# Nanobody design against Thalassospira RecA

The site on RecA from Thalassospira posed a problem of mixed chemistry. Its strands were rich in valine and leucine and included a phenylalanine, while its loops held small residues and acidic side chains. A binder had to cover the nonpolar surface without leaving backbone groups or carboxylates stripped of both water and hydrogen-bond partners.

All structures and binding outcomes described here were computed predictions, not measurements.

Target sequence: MKNYIQAGSSLLFVNATGATIASGSPVVVGSQIGVAAVDIADGESGTVQMCDVFSLPKSAGSAIVQGDAVIFDVAASAFVPSSEAPAEGDIVGACTAWEAAESAATSVVVKINTGVGTVTPA

Starting nanobody: DVQLVESGGGLVQPGGSLRLSCAASGFTSSIYIMGWFRQAPGKEREFIGAILWKNGKTYYAVSEKGRFTISRDNSKNTLYLQMNSLRPEDTAVYYCAASRSQVLYEGEEFFYYWGQGTLVTVSS

Structure prediction before any mutation:
């Protein structure tokens, strides 16, 4: 197959944050959410997972139902239910709750990049 | 409100040099990457290079041959593009762009904020 390049589950990215990205952390990749596969030092390249299912941070206070098109709250580095009002920069429509999470939960199981995603405007 | 304003474009002879500036206002700690793109007439917008705002490291497109240098003045929130040994094929509208992405990717779709562009014409 001449047009096959690679499996599409991960890509190599340069860390732009000014700090080390810890393995397993969610990272903003344009309008999508990646998950660091390893610790990535600032300014260095590292593998970022761009698909599959992960347990990722959730803000407490609202329940997430299974199948919800969760919002990534960029300031908190955590997911909130789609019923929340997104702030500027938040990623809407990129990820889907794989399992429900109760209101008090601080993590949620999410399938990343099930949608195209949009960055919330000012 | 993030705003990017390019300046320094104009007419220059082949072999000449030009320095573009991009003044950023409304710039916050959530902007991690600034970069330069260009679009020649009838062509797709092309990545030139980027700077990681937090540490000042620069990255250039694989196709870039070392005639262009990206720099910044962090105290003025200003990005620069120094262009040397200019050729007629460098004629394009040059765009400054900024991203909230925490990782560098060269596609224009990963840059959310854009300037209006400044025209550079290289001709005799």
């Amino acid at each position: 197959m001449k047009n096959y390049i690679q499996a599409g589950s991960s890509l190599l990215f340069v860390n732009a944050t000014g700090a080390t990205i810890a393995s397993g952390s969610p990272v903003v990749v344009g309008s999508q959410i990646g998950v660091a596969a390893v610790d990535i030092a600032d300014g260095e390249s590292g593998t970022v997972q761009m698909c599959d299912v992960f347990s990722l941070p959730k803000s407490a206070g609202s329940a997430i139902v299974q199948g919800d098109a969760v919002i990534f709250d960029v300031a908190a580095s955590a997911f909130v239910p789609s019923s929340e009002a997104p702030a500027e920069g938040d990623i809407v429509g990129a990820c889907t709750a794989w399992e429900a999470a109760e209101s008090a939960a601080t993590s949620v199981v999410v399938k990343i990049n099930t949608g195209v995603g949009t960055v919330t405007p000012a | 409100d993030v705003q990017l304003v390019e300046s320094g474009g104009g007419l220059v002879q082949p072999g000449g040099s030009l320095r573009l500036s991009c003044a950023a206002s409304g710039f916050t700690s959530s902007i991690y990457i600034m970069g330069w793109f260009r679009q020649a007439p009838g062509k797709e917008r092309e990545f030139i290079g980027a700077i990681l705002w937090k540490n000042g490291k620069t990255y250039y497109a694989v196709s870039e041959k070392g005639r262009f240098t990206i720099s910044r003045d962090n105290s003025k929130n200003t990005l620069y593009l120094q262009m040397n040994s200019l050729r007629p094929e460098d004629t394009a509208v040059y765009y400054c762009a900024a991203s909230r992405s925490q990782v560098l990717y060269e596609g224009e779709e990963f840059f959310y904020y854009w300037g209006q562009g400044t025209l550079v014409t290289v001709s005799s």

Numbering is sequential along each chain and follows no antibody scheme. In the starting model, the nanobody's CDR3 paired backbone to backbone with target Val14, Ala16 and Val28, while CDR1 and CDR2 gathered around target Ala16 and Thr17. Each mutant was made from, and compared with, the incumbent, meaning the best design up to that point.

## K54L

Binder Lys54, in CDR2, lay against target Thr17 and Gly18. With K54L, predicted binding weakened sharply. The mutant could not be placed reliably on the target. Leucine kept hydrocarbon bulk but removed the charged tip, so this position may have needed a polar side chain.

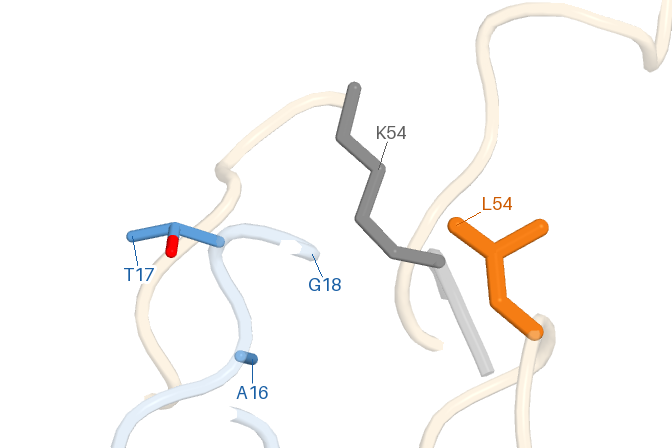
K54L beside target Ala16, Thr17 and Gly18, with the old side chain in gray, the new one in orange and target residues in blue. Throughout, dashed lines are the polar contacts of just the one model drawn; the description keeps to bonds found in a majority of the models.

## R100K

Binder Arg100, in CDR3, formed a salt bridge with target Glu88 and rested against target Gly89. The prediction was that R100K greatly weakened binding. No dependable complex emerged. Since lysine kept the positive charge, charge alone was apparently insufficient, and a flat group with several hydrogen-bonding nitrogens may have mattered more.

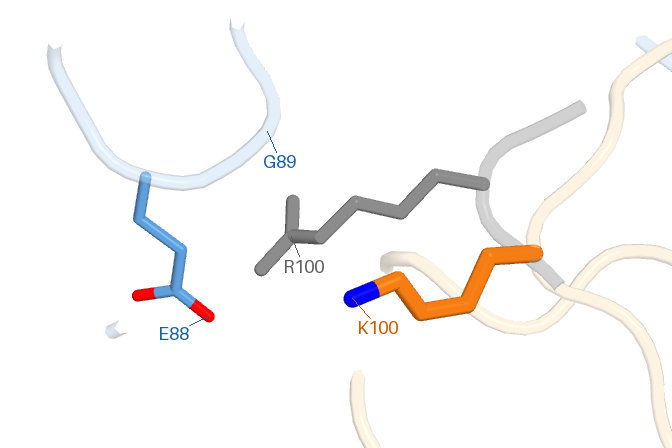
R100K with target Glu88 and Gly89.

## Q102Y

Binder Gln102, in CDR3, paired its backbone with target Ala16 and Val28, contacted target Thr17 and Val28, and made another hydrogen bond to the backbone of that valine. The modelled interaction between the target and the Q102Y mutant suffered badly, leaving no trustworthy arrangement. A rigid aromatic ring probably could not reproduce the fit and hydrogen bonding of the slender amide.

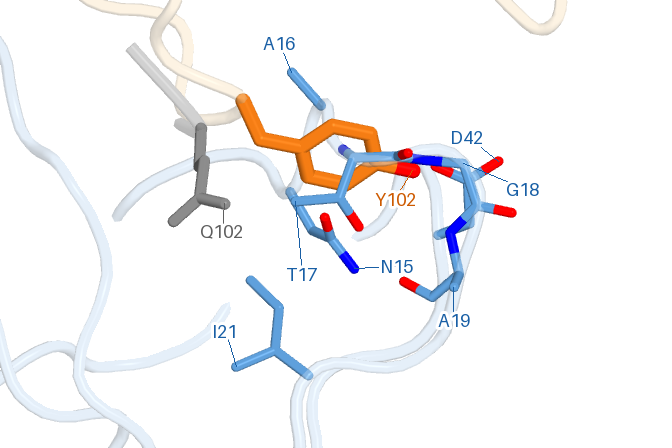
Q102Y laid onto the earlier design's pose, near target Ala16, Thr17 and Ile21.

## Y32Q/N55Y/S101V/V103S

Binder Tyr32 in CDR1 covered target Ala16 and Thr17, and Asn55 in CDR2 hydrogen-bonded to target Asp42. In CDR3, Ser101 bonded to the backbone of target Gly30, and Val103 sat against target Phe13, Val14 and Val29.

Checked in silico, the four replacements together looked like a major downgrade. The mutant had no credible binding position. Lost nonpolar contact and added bulk at hydrogen-bonding positions were both plausible causes, but no single replacement could be blamed.

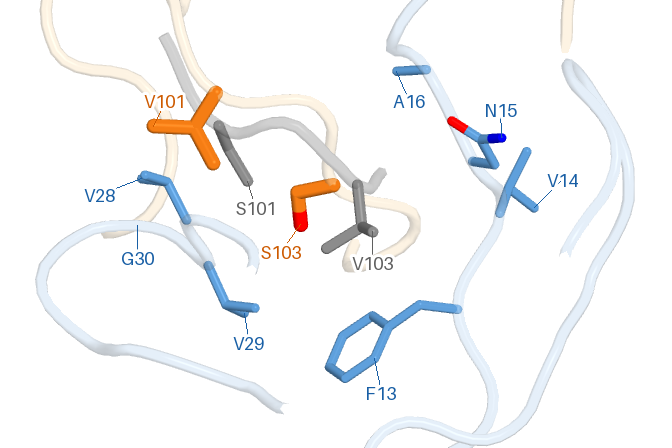
V103S and S101V laid onto the earlier design's pose, with target Phe13, Val14, Val29 and Gly30.

## R100H

Binder Arg100 still held its salt bridge to target Glu88 and its contact with target Gly89. Of the two, the incumbent and the R100H mutant, the better predicted binder was the mutant, which became the new incumbent.

Binder His100 gave up the salt bridge, hydrogen-bonded to the backbone of target Gly30, and lay against target Gly30 and Val119. The compact, flat ring seemed to combine packing with a directed hydrogen bond, which flexible lysine may have been unable to do.

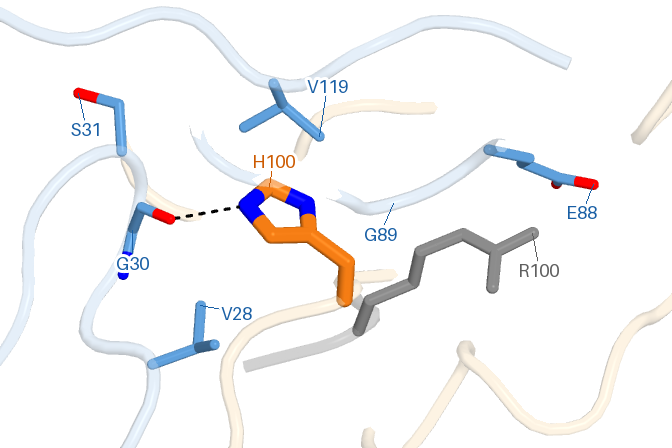
R100H with target Gly30, Glu88, Gly89 and Val119.

## V103W

Binder Val103 occupied the nonpolar patch formed by target Phe13, Val14 and Val29. The predicted affinity conferred by V103W trailed far behind the incumbent's. No reliable complex was obtained. Tryptophan is also hydrophobic, so the likely trouble was its size, in a stretch of CDR3 held close to the target by backbone pairing.

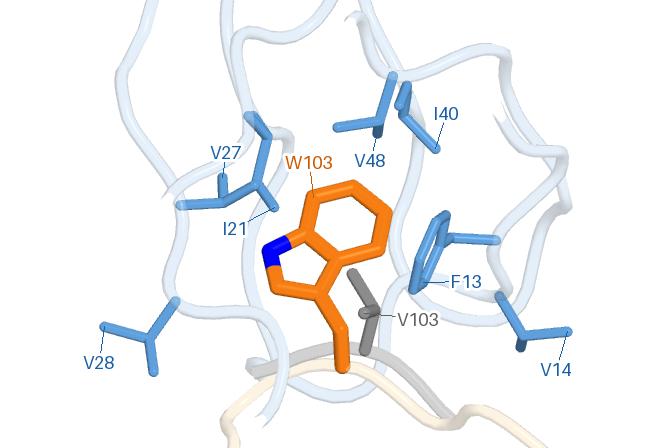
V103W among target Phe13, Val14, Val27 and Val28.

## N55S

Binder Asn55 hydrogen-bonded to target Asp42. With N55S, predicted binding held steady, and the incumbent stayed. The serine only grazed that aspartate, and binder Ser101 lost a hydrogen bond to the backbone of target Val28. Neither bond appeared decisive, perhaps because water could satisfy the same groups.

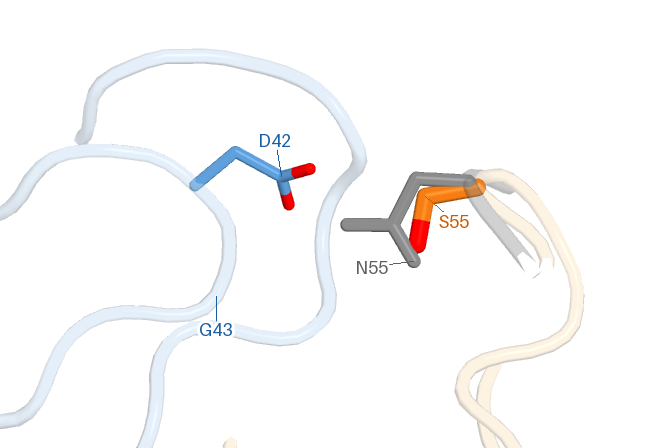
N55S beside target Asp42 and Gly43.

## K57I

Binder Lys57, in CDR2, made a salt bridge with target Glu44 and a hydrogen bond to the backbone of target Gly43. The computed estimate was that K57I left binding about unchanged, and it was not kept. Isoleucine lost both interactions and scarcely reached the glycine. Those polar contacts may have done little more than repay the cost of shedding water.

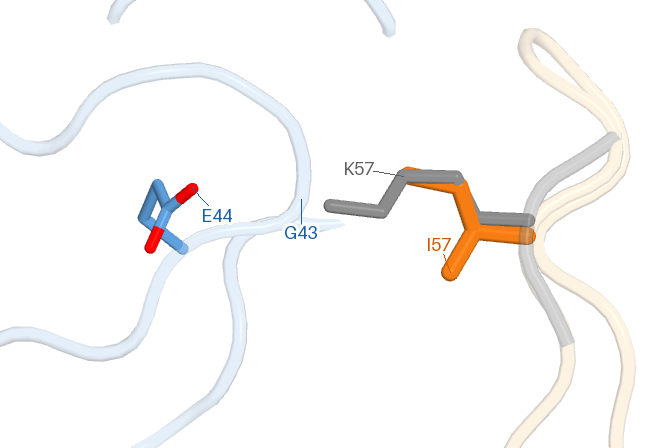
K57I beside target Gly43 and Glu44.

## Y105S

Binder Tyr105, in CDR3, leaned on target Phe13. The modelled interaction between the target and the Y105S mutant benefited, and the replacement joined R100H in the incumbent. Serine made only marginal contact with the phenylalanine, so the contacts did not explain the gain. A small polar residue may have let the neighbouring loop settle more easily.

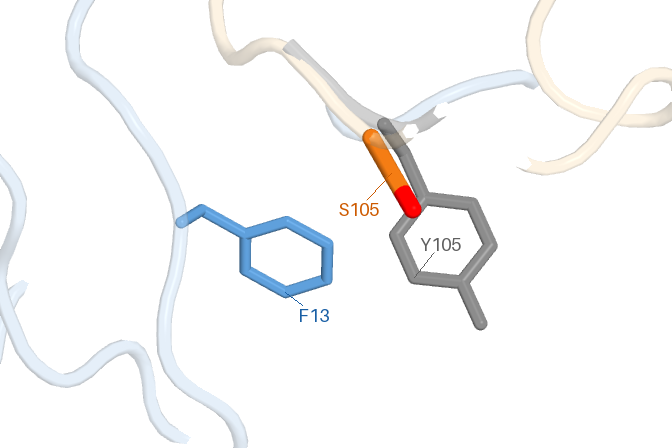
Y105S next to target Phe13.

## K54R/N55S/L104F/F110Y

In CDR2, binder Lys54 touched target Thr17 and Gly18, and binder Asn55 bonded to target Asp42. In CDR3, Leu104 contacted target Val14 and paired with its backbone, while Phe110 covered target Val29 and Gly30. Checked in silico, the combination looked like an upgrade, and all four replacements were carried forward.

Binder Arg54 only brushed target Thr17, and binder Ser55 hydrogen-bonded to target Asp42. Binder Phe104 kept the leucine's interactions and extended to target Ala16, while binder Tyr110 lay against target Phe13.

Elsewhere, binder Lys57 gained a salt bridge to target Asp42 and a bond to its backbone. Binder Ser101 gained contact with target Val29 but lost its bond to the backbone of target Val28. Binder Tyr59 lost its bond to target Gly43, and binder Tyr112 left target Val119. Broader aromatic coverage or the rearranged polar contacts could have helped, but the gain could not be assigned to one replacement.

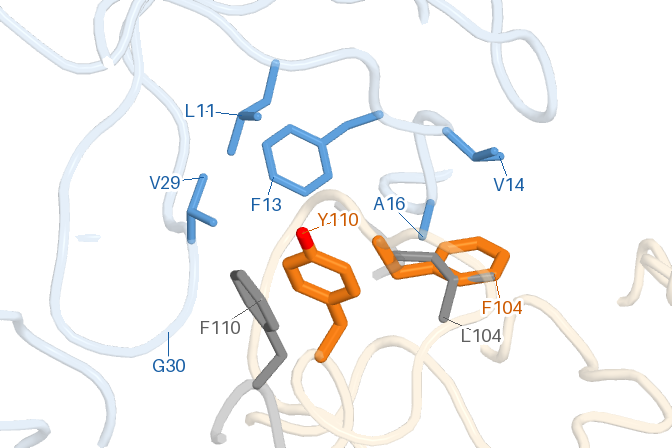
L104F and F110Y with target Phe13, Val14, Ala16, Val29 and Gly30.

## S105V

In the new incumbent, binder Ser105 rested against target Phe13. Between that design and the S105V mutant, the better predicted binder was the incumbent. Valine kept the contact, but binder Phe104 no longer reached target Ala16. Branching close to the backbone may have shifted the adjacent residue.

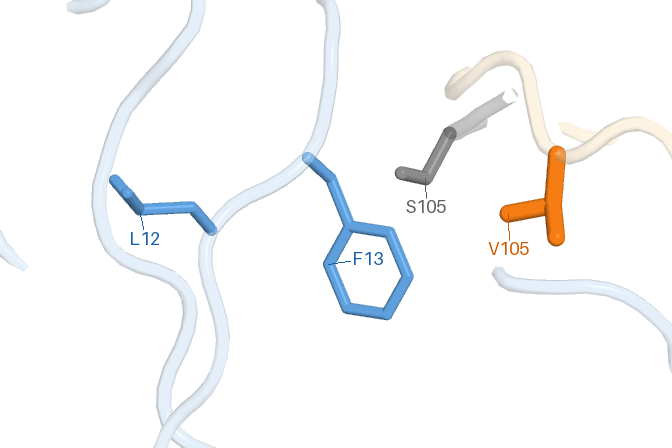
S105V beside target Leu12 and Phe13.

## S30G

Binder Ser30, in CDR1, touched target Glu88. The affinity expected with S30G roughly equalled that of the incumbent, which was retained. Glycine made no consistent contact, while binder Phe27 picked up target Gly89. The serine's contribution was probably small or easily offset.

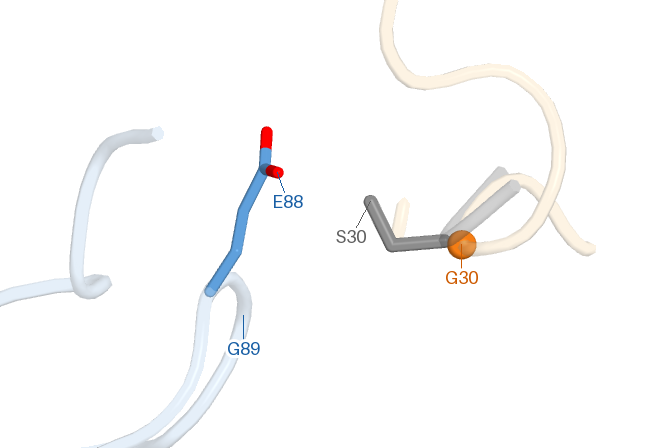
S30G near target Glu88 and Gly89.

## L52H

Binder Leu52, in CDR2, sat against target Ala16. With L52H, predicted binding fell steeply, and the mutant's placement became uncertain. A polar ring was probably a poor substitute for an aliphatic side chain against alanine's methyl group, which offers no hydrogen bond.

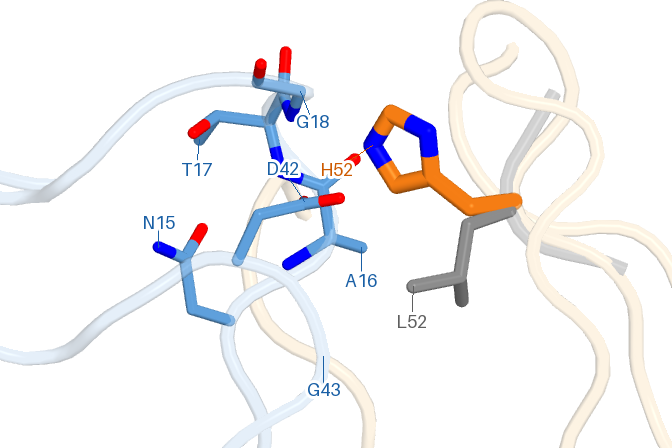
L52H laid onto the earlier design's pose, near target Asn15, Ala16 and Asp42.

## S30N

Binder Ser30 still lay against target Glu88. The prediction was that S30N left binding essentially unchanged, so the serine stayed. Asparagine only skimmed target Glu88 and Gly89. Together with the glycine result, this suggested a tolerant position at the rim of the interface.

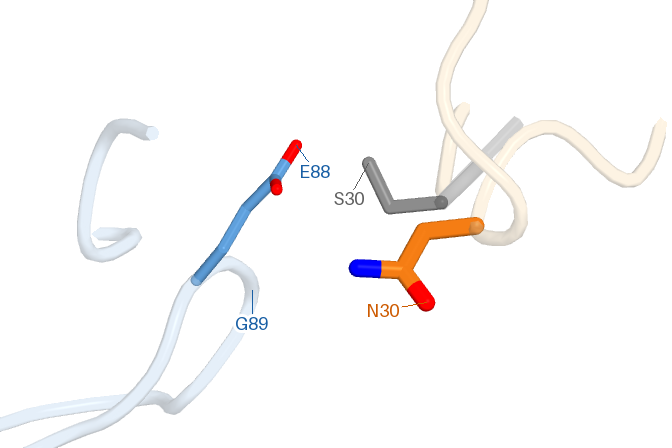
S30N near target Glu88 and Gly89.

## S105I

Binder Ser105 contacted target Phe13. The modelled interaction between the target and the S105I mutant suffered severely.

Isoleucine reached both target Phe13 and Val29, and new hydrogen bonds linked binder Lys57 to the backbone of target Gly43 and binder Tyr113 to target Glu88. However, binder Ser55 and Lys57 lost their hydrogen bonds and salt bridge to target Asp42. The added bulk may have tilted the nanobody, gaining local contact at the expense of overall fit.

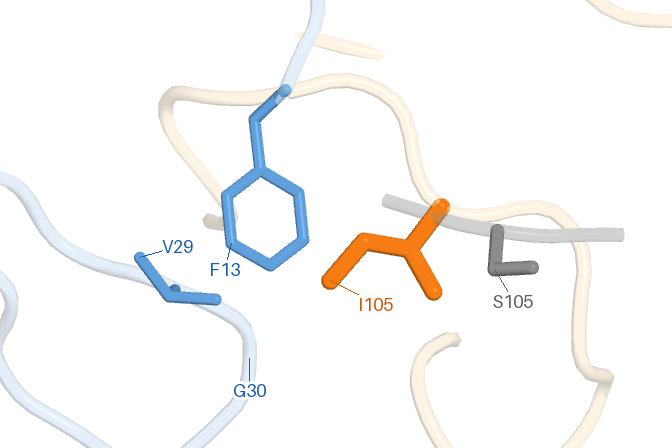
S105I with target Phe13, Val29 and Gly30, the old binder laid onto the new pose.

## V103T

Binder Val103 was nestled among target Phe13, Val14, Val27 and Val29. The predicted affinity conferred by V103T fell far short of the incumbent's.

Threonine hydrogen-bonded to the backbone of target Val14 but kept packing only with target Phe13. Binder Tyr59, Ser101 and Phe104 lost contact with target Val14, Val29 and Ala16, respectively, although the tyrosine regained its bond to target Gly43. Threonine is close to valine in shape, so the likely cause was putting a hydroxyl where the patch favored a methyl.

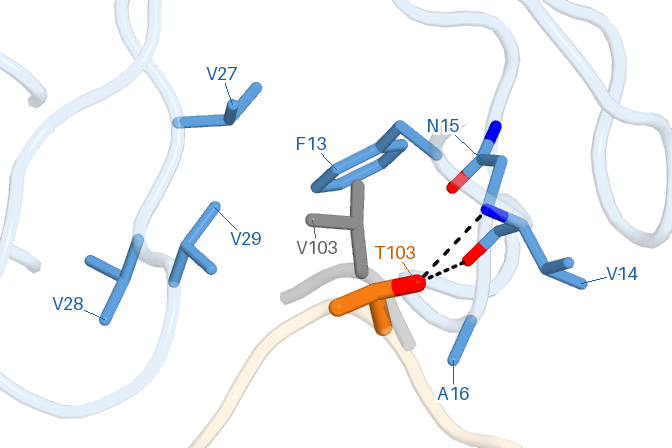
V103T among target Phe13, Val14, Val27 and Val29.

## K54R/N55S/R100H/L104F/Y105S/F110Y

The best design carried these six replacements. It was predicted to bind far better than the starting nanobody, and its interface was modelled with confidence.

Final sequence: DVQLVESGGGLVQPGGSLRLSCAASGFTSSIYIMGWFRQAPGKEREFIGAILWRSGKTYYAVSEKGRFTISRDNSKNTLYLQMNSLRPEDTAVYYCAASHSQVFSEGEEYFYYWGQGTLVTVSS

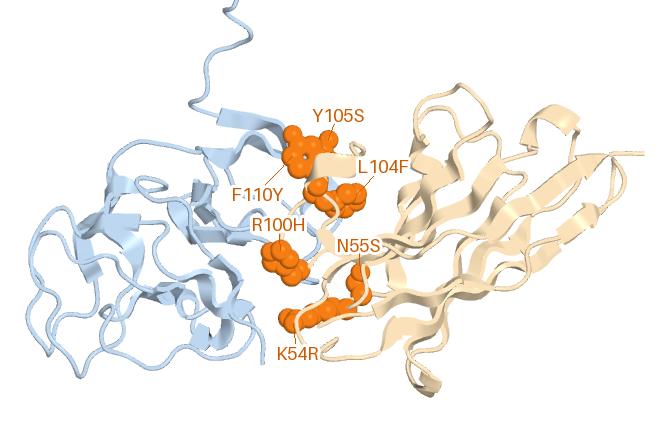
The whole final complex, with the target in pale blue, the binder in pale orange and side chains that differ from the start as orange spheres.

The predictions favored an interface carried by binder positions 100 to 104. Histidine suited position 100, against target Gly30 and Val119, and glutamine suited 102, bonded to the target backbone. Position 103 called for a compact nonpolar side chain, with valine far ahead of tryptophan or threonine. Binder Phe104 maintained backbone pairing with target Val14, though it and binder Tyr110 were tested only as part of a group. At binder position 105, small, polar serine fared best.

In CDR2, the predictions favored leucine at 52 and a long, positively charged residue at 54, while binder positions 30, 55 and 57 tolerated the single replacements tried. They argued against leucine at 54, lysine at 100, large rings at 102 or 103, polar groups at 52 or 103, and branched hydrophobic side chains at 105.